The target is a LuxR family transcriptional regulator. Its site is a mostly helical surface that mixes hydrophobic side chains and threonines with several arginines, and takes in neighbouring loops and a little strand.

Target sequence: MMRKLPNLTENFLGRAIAALETDAFAGLFFQWLMRCYEIDNTTMLAYFQNRPPELLFSHAQEKRVHEKLEDDYLTGAYLLDPFHALHIERAPEGLYRMRDIAPDQFTRNEYFSAYYRRTTLIDEVAYVAYPSEGVSVHVCLGRDASSGRVFSSRDMERAEQIAPIACALAARHWSNLRSTGDFRDSAVTEALQKRMEQEHGVALTGRQAEIALLILKGHSSASIAMRLEISPQTVKVFRKQLYRKCEISSQAELFSLMMPMLSSLEF

The binder is a nanobody, numbered sequentially along its chain rather than by an antibody scheme.

Starting nanobody: EVQLVESGGGQVETGGSLRLSCQASGSLDDINFVAWFRQRPGKEREFVATINIVDGYTTYGSSVKGRFTISRDNAKSTVYLQMNSLKPEDTAVYYCYALKDFELSWGQGTQVTVSS

A model of the two together, with the target as the first chain:
Amino acid sequence: MMRKLPNLTENFLGRAIAALETDAFAGLFFQWLMRCYEIDNTTMLAYFQNRPPELLFSHAQEKRVHEKLEDDYLTGAYLLDPFHALHIERAPEGLYRMRDIAPDQFTRNEYFSAYYRRTTLIDEVAYVAYPSEGVSVHVCLGRDASSGRVFSSRDMERAEQIAPIACALAARHWSNLRSTGDFRDSAVTEALQKRMEQEHGVALTGRQAEIALLILKGHSSASIAMRLEISPQTVKVFRKQLYRKCEISSQAELFSLMMPMLSSLEF
Amino acid sequence: EVQLVESGGGQVETGGSLRLSCQASGSLDDINFVAWFRQRPGKEREFVATINIVDGYTTYGSSVKGRFTISRDNAKSTVYLQMNSLKPEDTAVYYCYALKDFELSWGQGTQVTVSS
Repeated sequence: MMRKLPNLTENFLGRAIAALETDAFAGLFFQWLMRCYEIDNTTMLAYFQNRPPELLFSHAQEKRVHEKLEDDYLTGAYLLDPFHALHIERAPEGLYRMRDIAPDQFTRNEYFSAYYRRTTLIDEVAYVAYPSEGVSVHVCLGRDASSGRVFSSRDMERAEQIAPIACALAARHWSNLRSTGDFRDSAVTEALQKRMEQEHGVALTGRQAEIALLILKGHSSASIAMRLEISPQTVKVFRKQLYRKCEISSQAELFSLMMPMLSSLEF
Repeated sequence: EVQLVESGGGQVETGGSLRLSCQASGSLDDINFVAWFRQRPGKEREFVATINIVDGYTTYGSSVKGRFTISRDNAKSTVYLQMNSLKPEDTAVYYCYALKDFELSWGQGTQVTVSS
């Protein structure tokens, strides 16, 4: 069952452990991960309950892959990222792959077009760890155009095998991160409702705001129906009402309307 | 699924030029990027060049930078690799590939042979 790890992985792991709680840790941790399986880049992020995410570490040979990270992603686009949804949902600690968790229409939505397509990312995984209450650390690892490959089945087996170690190291090293305030799953939808009424005079119901956010994240009507435990026909009715209230006719218009609000939300 | 067809390979003398074409089925508008890779005899695949379809940004492998140029023609759904100042070590099978959504599609490759 266990996949044999490449030679010298224990040596690299030892270096990472010795560097815990120092500035050298993240780089050595990434070097250990690269020894375990084929990886081209990393972004290590912390997500919080009521403040924007924090970039902990990043590395890529092709710098284009992370060009918009600080300007666009960290300021608001992260709210539409499937990996951030894992934080909101309090997903179990472990390894997740973008292609497995992305909403069914993710590649057709404006976040994908405005941000993700402009990267050279081919495949992406994340170790999700919880160093403290209300904080998750995501060790995101990518394959990009520099290799022209996805993670192989061997890579994924090795990635899963070391996941308990990777998550434990991340949680230990970043255990001093703190989130202020209480976590509230509905905070984004409530803020969106408030901003829509304040700025446009549009009174969205809680369900309409919830559906708007799911559309922006890339969920189809069928996917929304499953997640909200309502019929697909009911979702279509809510979508129609939402678009009529907002005086729009497309997802692109919904994105243009709501993305500035998402980028400036205060929790 | 995108289908890709390479063409333009062949034999050329050292110092010569060739232009490879990679034609995609359907529009390039749905594609994230297109890249060229090559596999020299007895070697692993090597990155050659990439072009991001959204904004046209290009990147080159160190062994070809300054000699090769990647470009596109959206109207023809085609990406080109202009190869100048060719050397014997450029002899390889050249593959294009494209990323659409989460799926990679590769062409079948075209042979380039550079003779001394």

Every structure here, and every gain, loss or tie, is a computational estimate rather than a measurement. At the outset, the nanobody's CDR1 lies against target R117, and CDR2 reaches target E62, R64 and R118. CDR3 spans from target M98 to V150, while framework residues cover the target's A145 to G148 stretch. Each variant is compared with the parent, the best design so far, and a change is kept only if it improves on that parent.

If V54Y is engineered into this binder, the target is predicted to find it an essentially unchanged partner. In CDR2, the valine rests against target R117 and R118. The tyrosine keeps R118 but trades R117 for S113, and binder N32 loses its hydrogen bond to R117. There seems to be room for a ring here, but no net reward, so the valine stays.

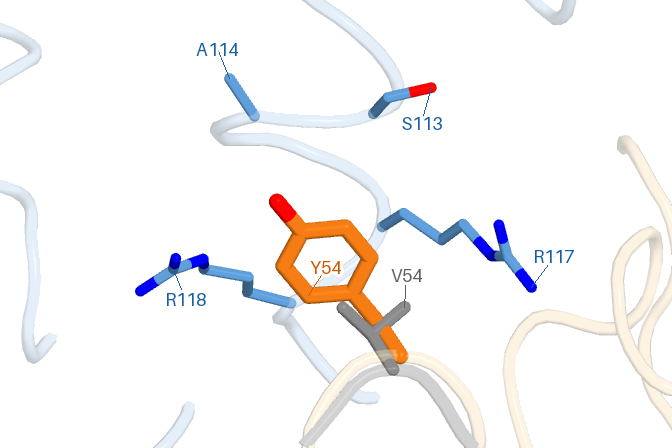
V54Y beside target S113, R117 and R118, with the old side chain in gray, the new one in orange and target residues in blue. These views use one predicted model apiece and draw its polar contacts as dashes; the discussion ignores those that don't recur across predictions.

The L104F change seems to hurt predicted binding badly. This CDR3 leucine nestles among target I122, R149 and V150, and with phenylalanine the nanobody can no longer be placed reliably. Both side chains are hydrophobic, so I would suspect shape: a larger, rigid ring may not fit where a branched aliphatic group does.

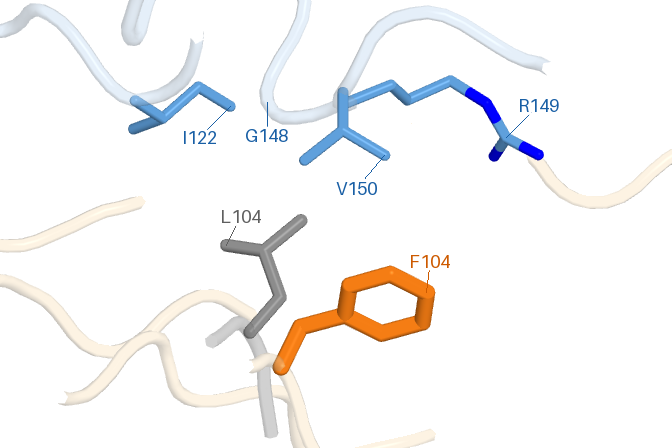
L104F with target I122, G148, R149 and V150.

Y97R also comes with a large predicted cost to binding. The tyrosine, at the base of CDR3, lies over target G148, where the lack of a side chain lets a flat ring approach the backbone. The arginine variant has no trustworthy binding mode. It gives up that ring and brings positive charge near target R149, and either could be responsible.

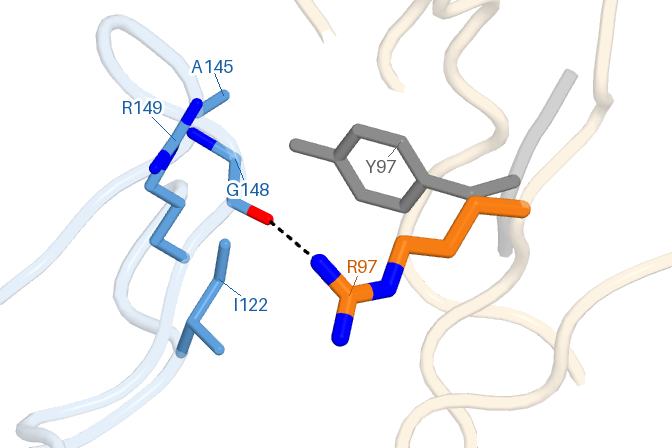
Y97R with target I122, A145, G148 and R149.

In the presence of F33V, modelled binding to the target appears enhanced. The CDR1 phenylalanine touches target T120, I122 and A145, whereas valine reaches only A145. Around it, binder F37 and F47 gain contact with target S146, and binder Y97 with A145, although the hydrogen bond from binder N32 to R117 goes and binder D101 sits less closely against T107. Perhaps removing the ring lets the framework face settle onto the target. This variant becomes the parent.

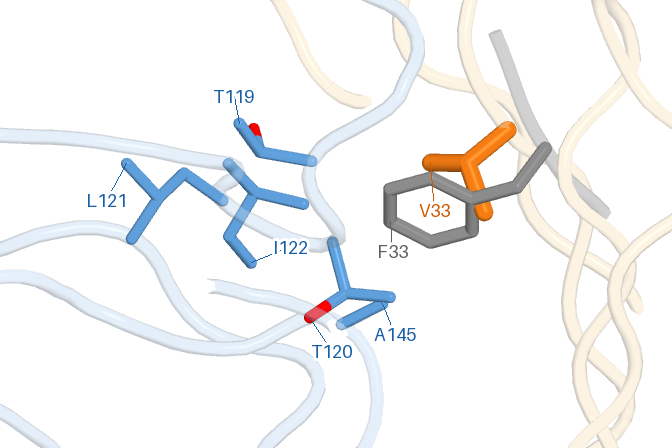
F33V with target T119, T120, L121, I122 and A145.

The N52I form of the binder is predicted to grip the target more tightly. In the parent, this CDR2 asparagine hydrogen-bonds to the backbone of target R117, R118 and T119. Isoleucine cannot make those bonds and leans on target T120 instead. Nearby, binder V33 shifts from A145 to I122, binder F37 moves from S146 and S147 to R149, and binder R45 gains a backbone hydrogen bond with R149. A sheltered polar group must pay for shedding its water, so a nonpolar fit may be the better bargain here. N52I joins F33V in the parent.

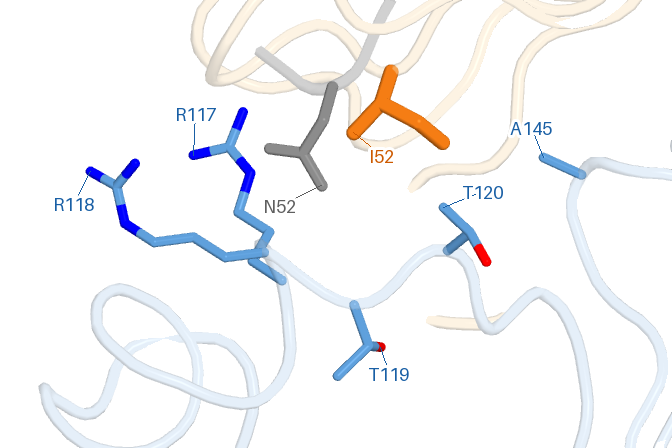
N52I with target R117, R118, T119, T120 and A145.

Predicted binding affinity following I31L turns out much lower. The CDR1 isoleucine makes a backbone hydrogen bond with target R117, while the leucine holds no persistent contact. Binder Y57 also leaves T120, and binder D101 exchanges its hydrogen bond to T107 for simple contact, though binder T59 gains a hydrogen bond to E62. Since the bond at position 31 involves backbone, the side chain probably acts indirectly, through the shape of the loop.

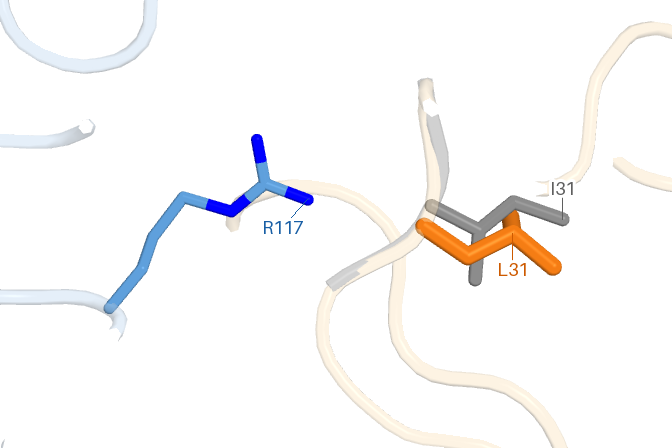
I31L with target R117.

If D101G is built into the parent, the target should, by prediction, find it much the same partner. The CDR3 aspartate hydrogen-bonds to target T107 and forms a salt bridge with R108, while glycine only grazes T107 and F112. Those polar interactions apparently contribute little on balance, as is common where water competes for them. With nothing gained, the aspartate stays.

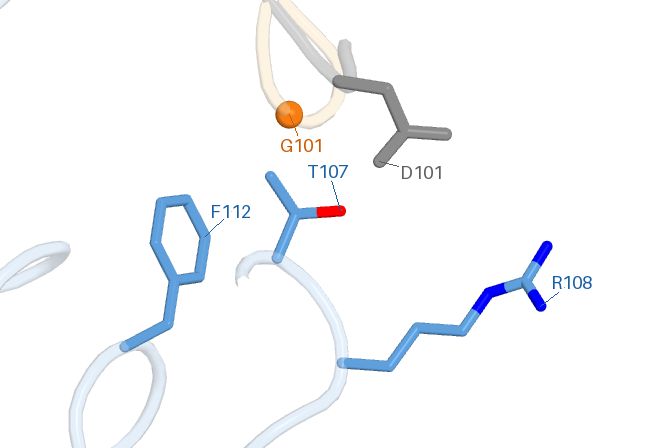
D101G with target T107, R108 and F112.

The Y57Q change seems to do serious harm to computed binding. This CDR2 tyrosine hydrogen-bonds to target E62 and lies against E62, R64 and T120. With glutamine, no dependable complex emerges. Glutamine can also form hydrogen bonds, so the likely loss is the broad, rigid ring that covers these residues and positions the hydroxyl.

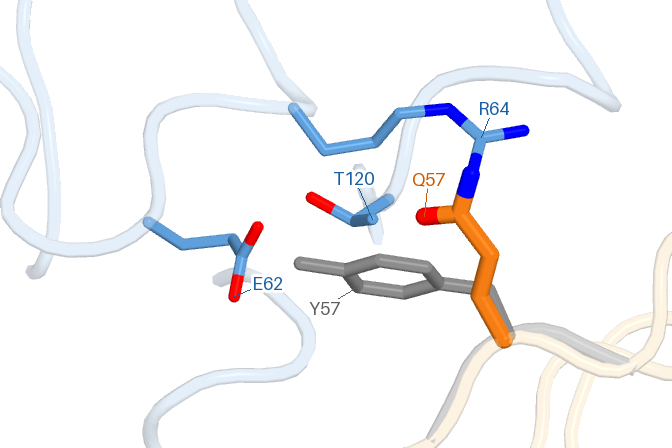
Y57Q, overlaid on the earlier design's pose, with target E62, R64 and T120.

For L99N, too, the prediction is far weaker binding. The CDR3 leucine meets target I122, and the asparagine variant finds no convincing placement. The two side chains are similar in size, which points to polarity as the problem: an amide is a poor partner for an isoleucine's hydrocarbon surface.

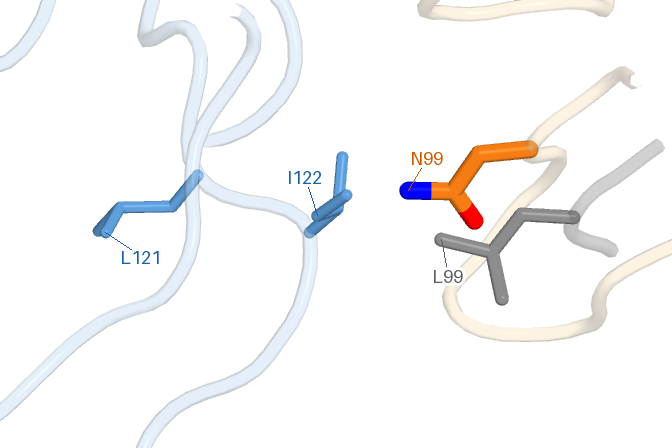
L99N with target L121 and I122.

In the presence of E103D, predicted binding appears greatly diminished. Neither the glutamate nor the aspartate at this CDR3 position keeps a steady hold on the target. Elsewhere, binder V33, V54 and Y57 lose touch with target I122, R117 and T120 respectively, while binder T59 gains a hydrogen bond to E62 and binder D101 draws closer to T107. The local contacts do not explain the result, though the shorter side chain might alter the loop between binder F102 and L104.

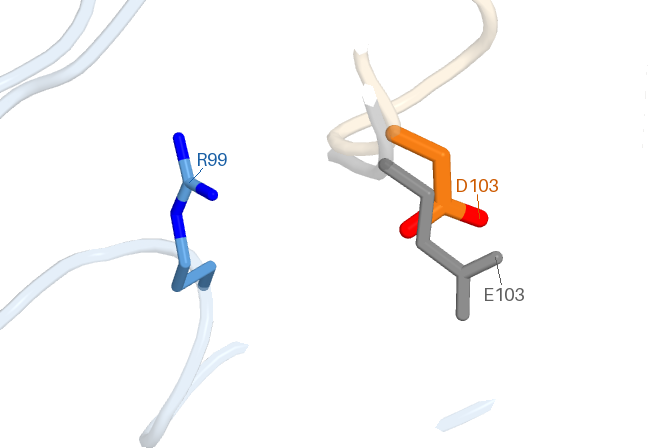
E103D with target R99.

The F102Q form of the binder is expected to grip the target far less tightly. This CDR3 phenylalanine sits in a pocket formed by target M98, R99, A102, F106 and T107, and also makes a backbone hydrogen bond with R99. Glutamine leaves the complex without a well-defined arrangement, plausibly because a flexible amide cannot replace a ring in such greasy surroundings.

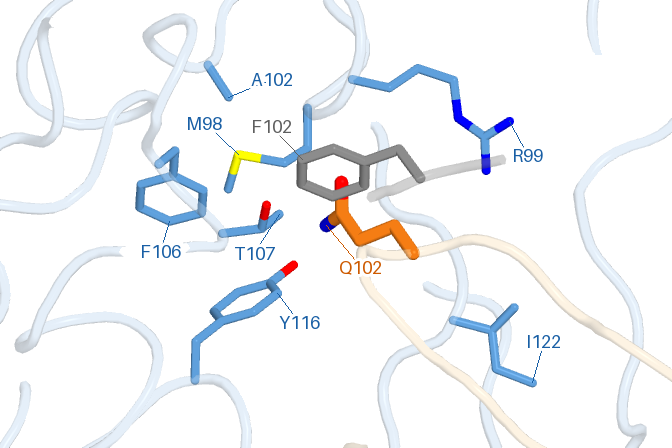
F102Q with target M98, R99, A102, F106, T107, Y116 and I122.

Computed affinity following F102A turns out much lower as well, again without a reliable binding mode. Alanine is nonpolar, but would leave most of the same pocket empty. Taken with the glutamine result, this suggests that the pocket needs hydrophobic bulk, and that merely avoiding polarity is not enough.

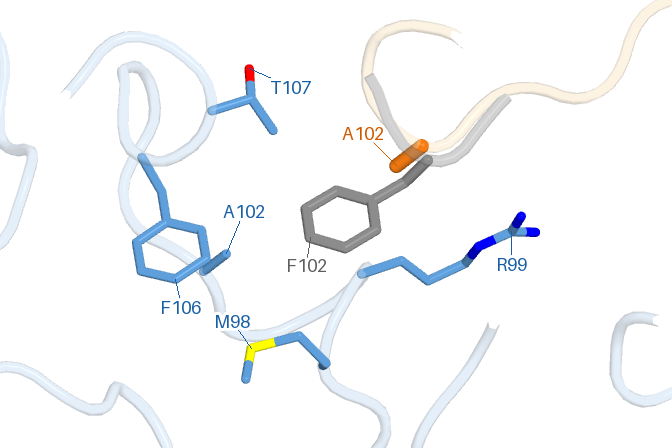
F102A, overlaid on the earlier design's pose, with target M98, R99, A102, F106 and T107.

If T50V is engineered into the parent, the target is predicted to find it a tighter partner. Both the CDR2 threonine and the valine touch target A145. Binder F37 returns from R149 to S146 and S147, and binder I52 picks up R64, while binder V33 releases I122 and binder R45 loses its hydrogen bond with R149. The swap keeps the shape but replaces a hydroxyl with a methyl, which probably suits the facing alanine better. The parent now carries F33V+T50V+N52I.

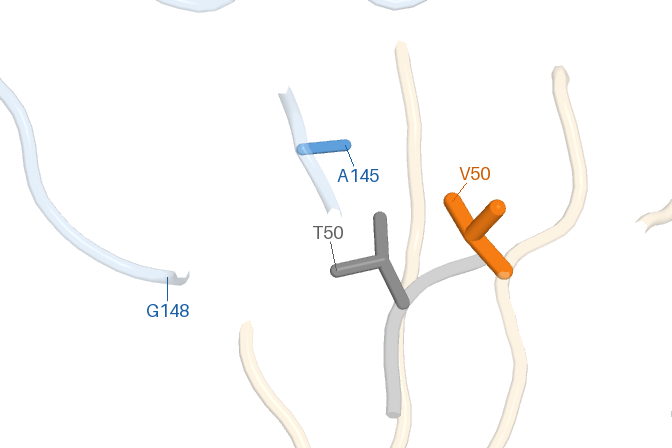
T50V with target A145 and G148.

The I31L change, made in this new parent, again seems to hurt predicted binding severely. This time the leucine keeps the backbone hydrogen bond with target R117, so losing that bond cannot explain both results. Binder F37, Y97 and W106 lose contact with target S146, A145 and G148 respectively, binder R45 comes near the like-charged R149, and binder D101 gains contact with T107. My guess is that the β-branched isoleucine supports a CDR1 shape on which the wider fit depends.

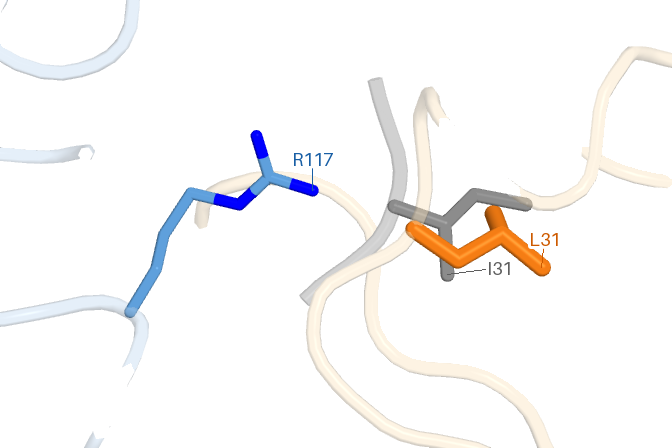
I31L with target R117.

The best design overall is F33V+T50V+N52I, which is predicted to bind far better than the starting nanobody and has a confidently modelled interface.

Final nanobody: EVQLVESGGGQVETGGSLRLSCQASGSLDDINVVAWFRQRPGKEREFVAVIIIVDGYTTYGSSVKGRFTISRDNAKSTVYLQMNSLKPEDTAVYYCYALKDFELSWGQGTQVTVSS

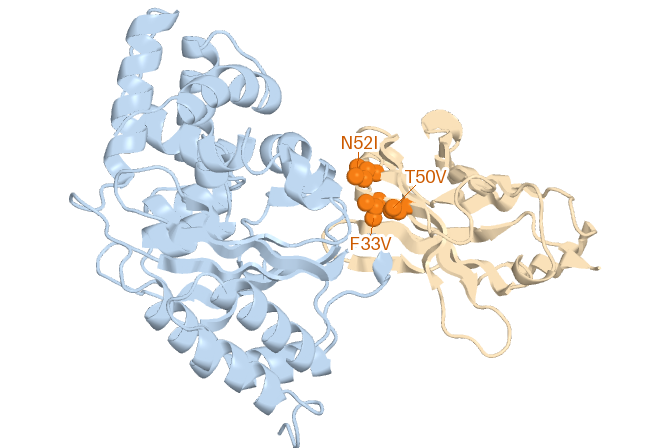
The whole final complex, with the target in pale blue, the binder in pale orange and the side chains that differ from the start as orange spheres.

For this target, the predictions favor a hydrophobic core of well-matched shape. On the binder, that means phenylalanine at 102 for the pocket around target M98 and F106, leucines at 99 and 104 against target I122, and tyrosines at 57 and 97 over target E62/R64 and A145/G148. They also favor compact aliphatic residues on the face toward target T120 and A145: valine at 33 and 50, and isoleucine at 52. Binder I31 and E103 are best left alone, since even conservative replacements fare poorly, whereas positions 54 and 101 tolerate the changes tried without benefiting. The things to avoid are polar or charged substitutes in the core, too little bulk at 102, and a phenylalanine ring at 33 or 104.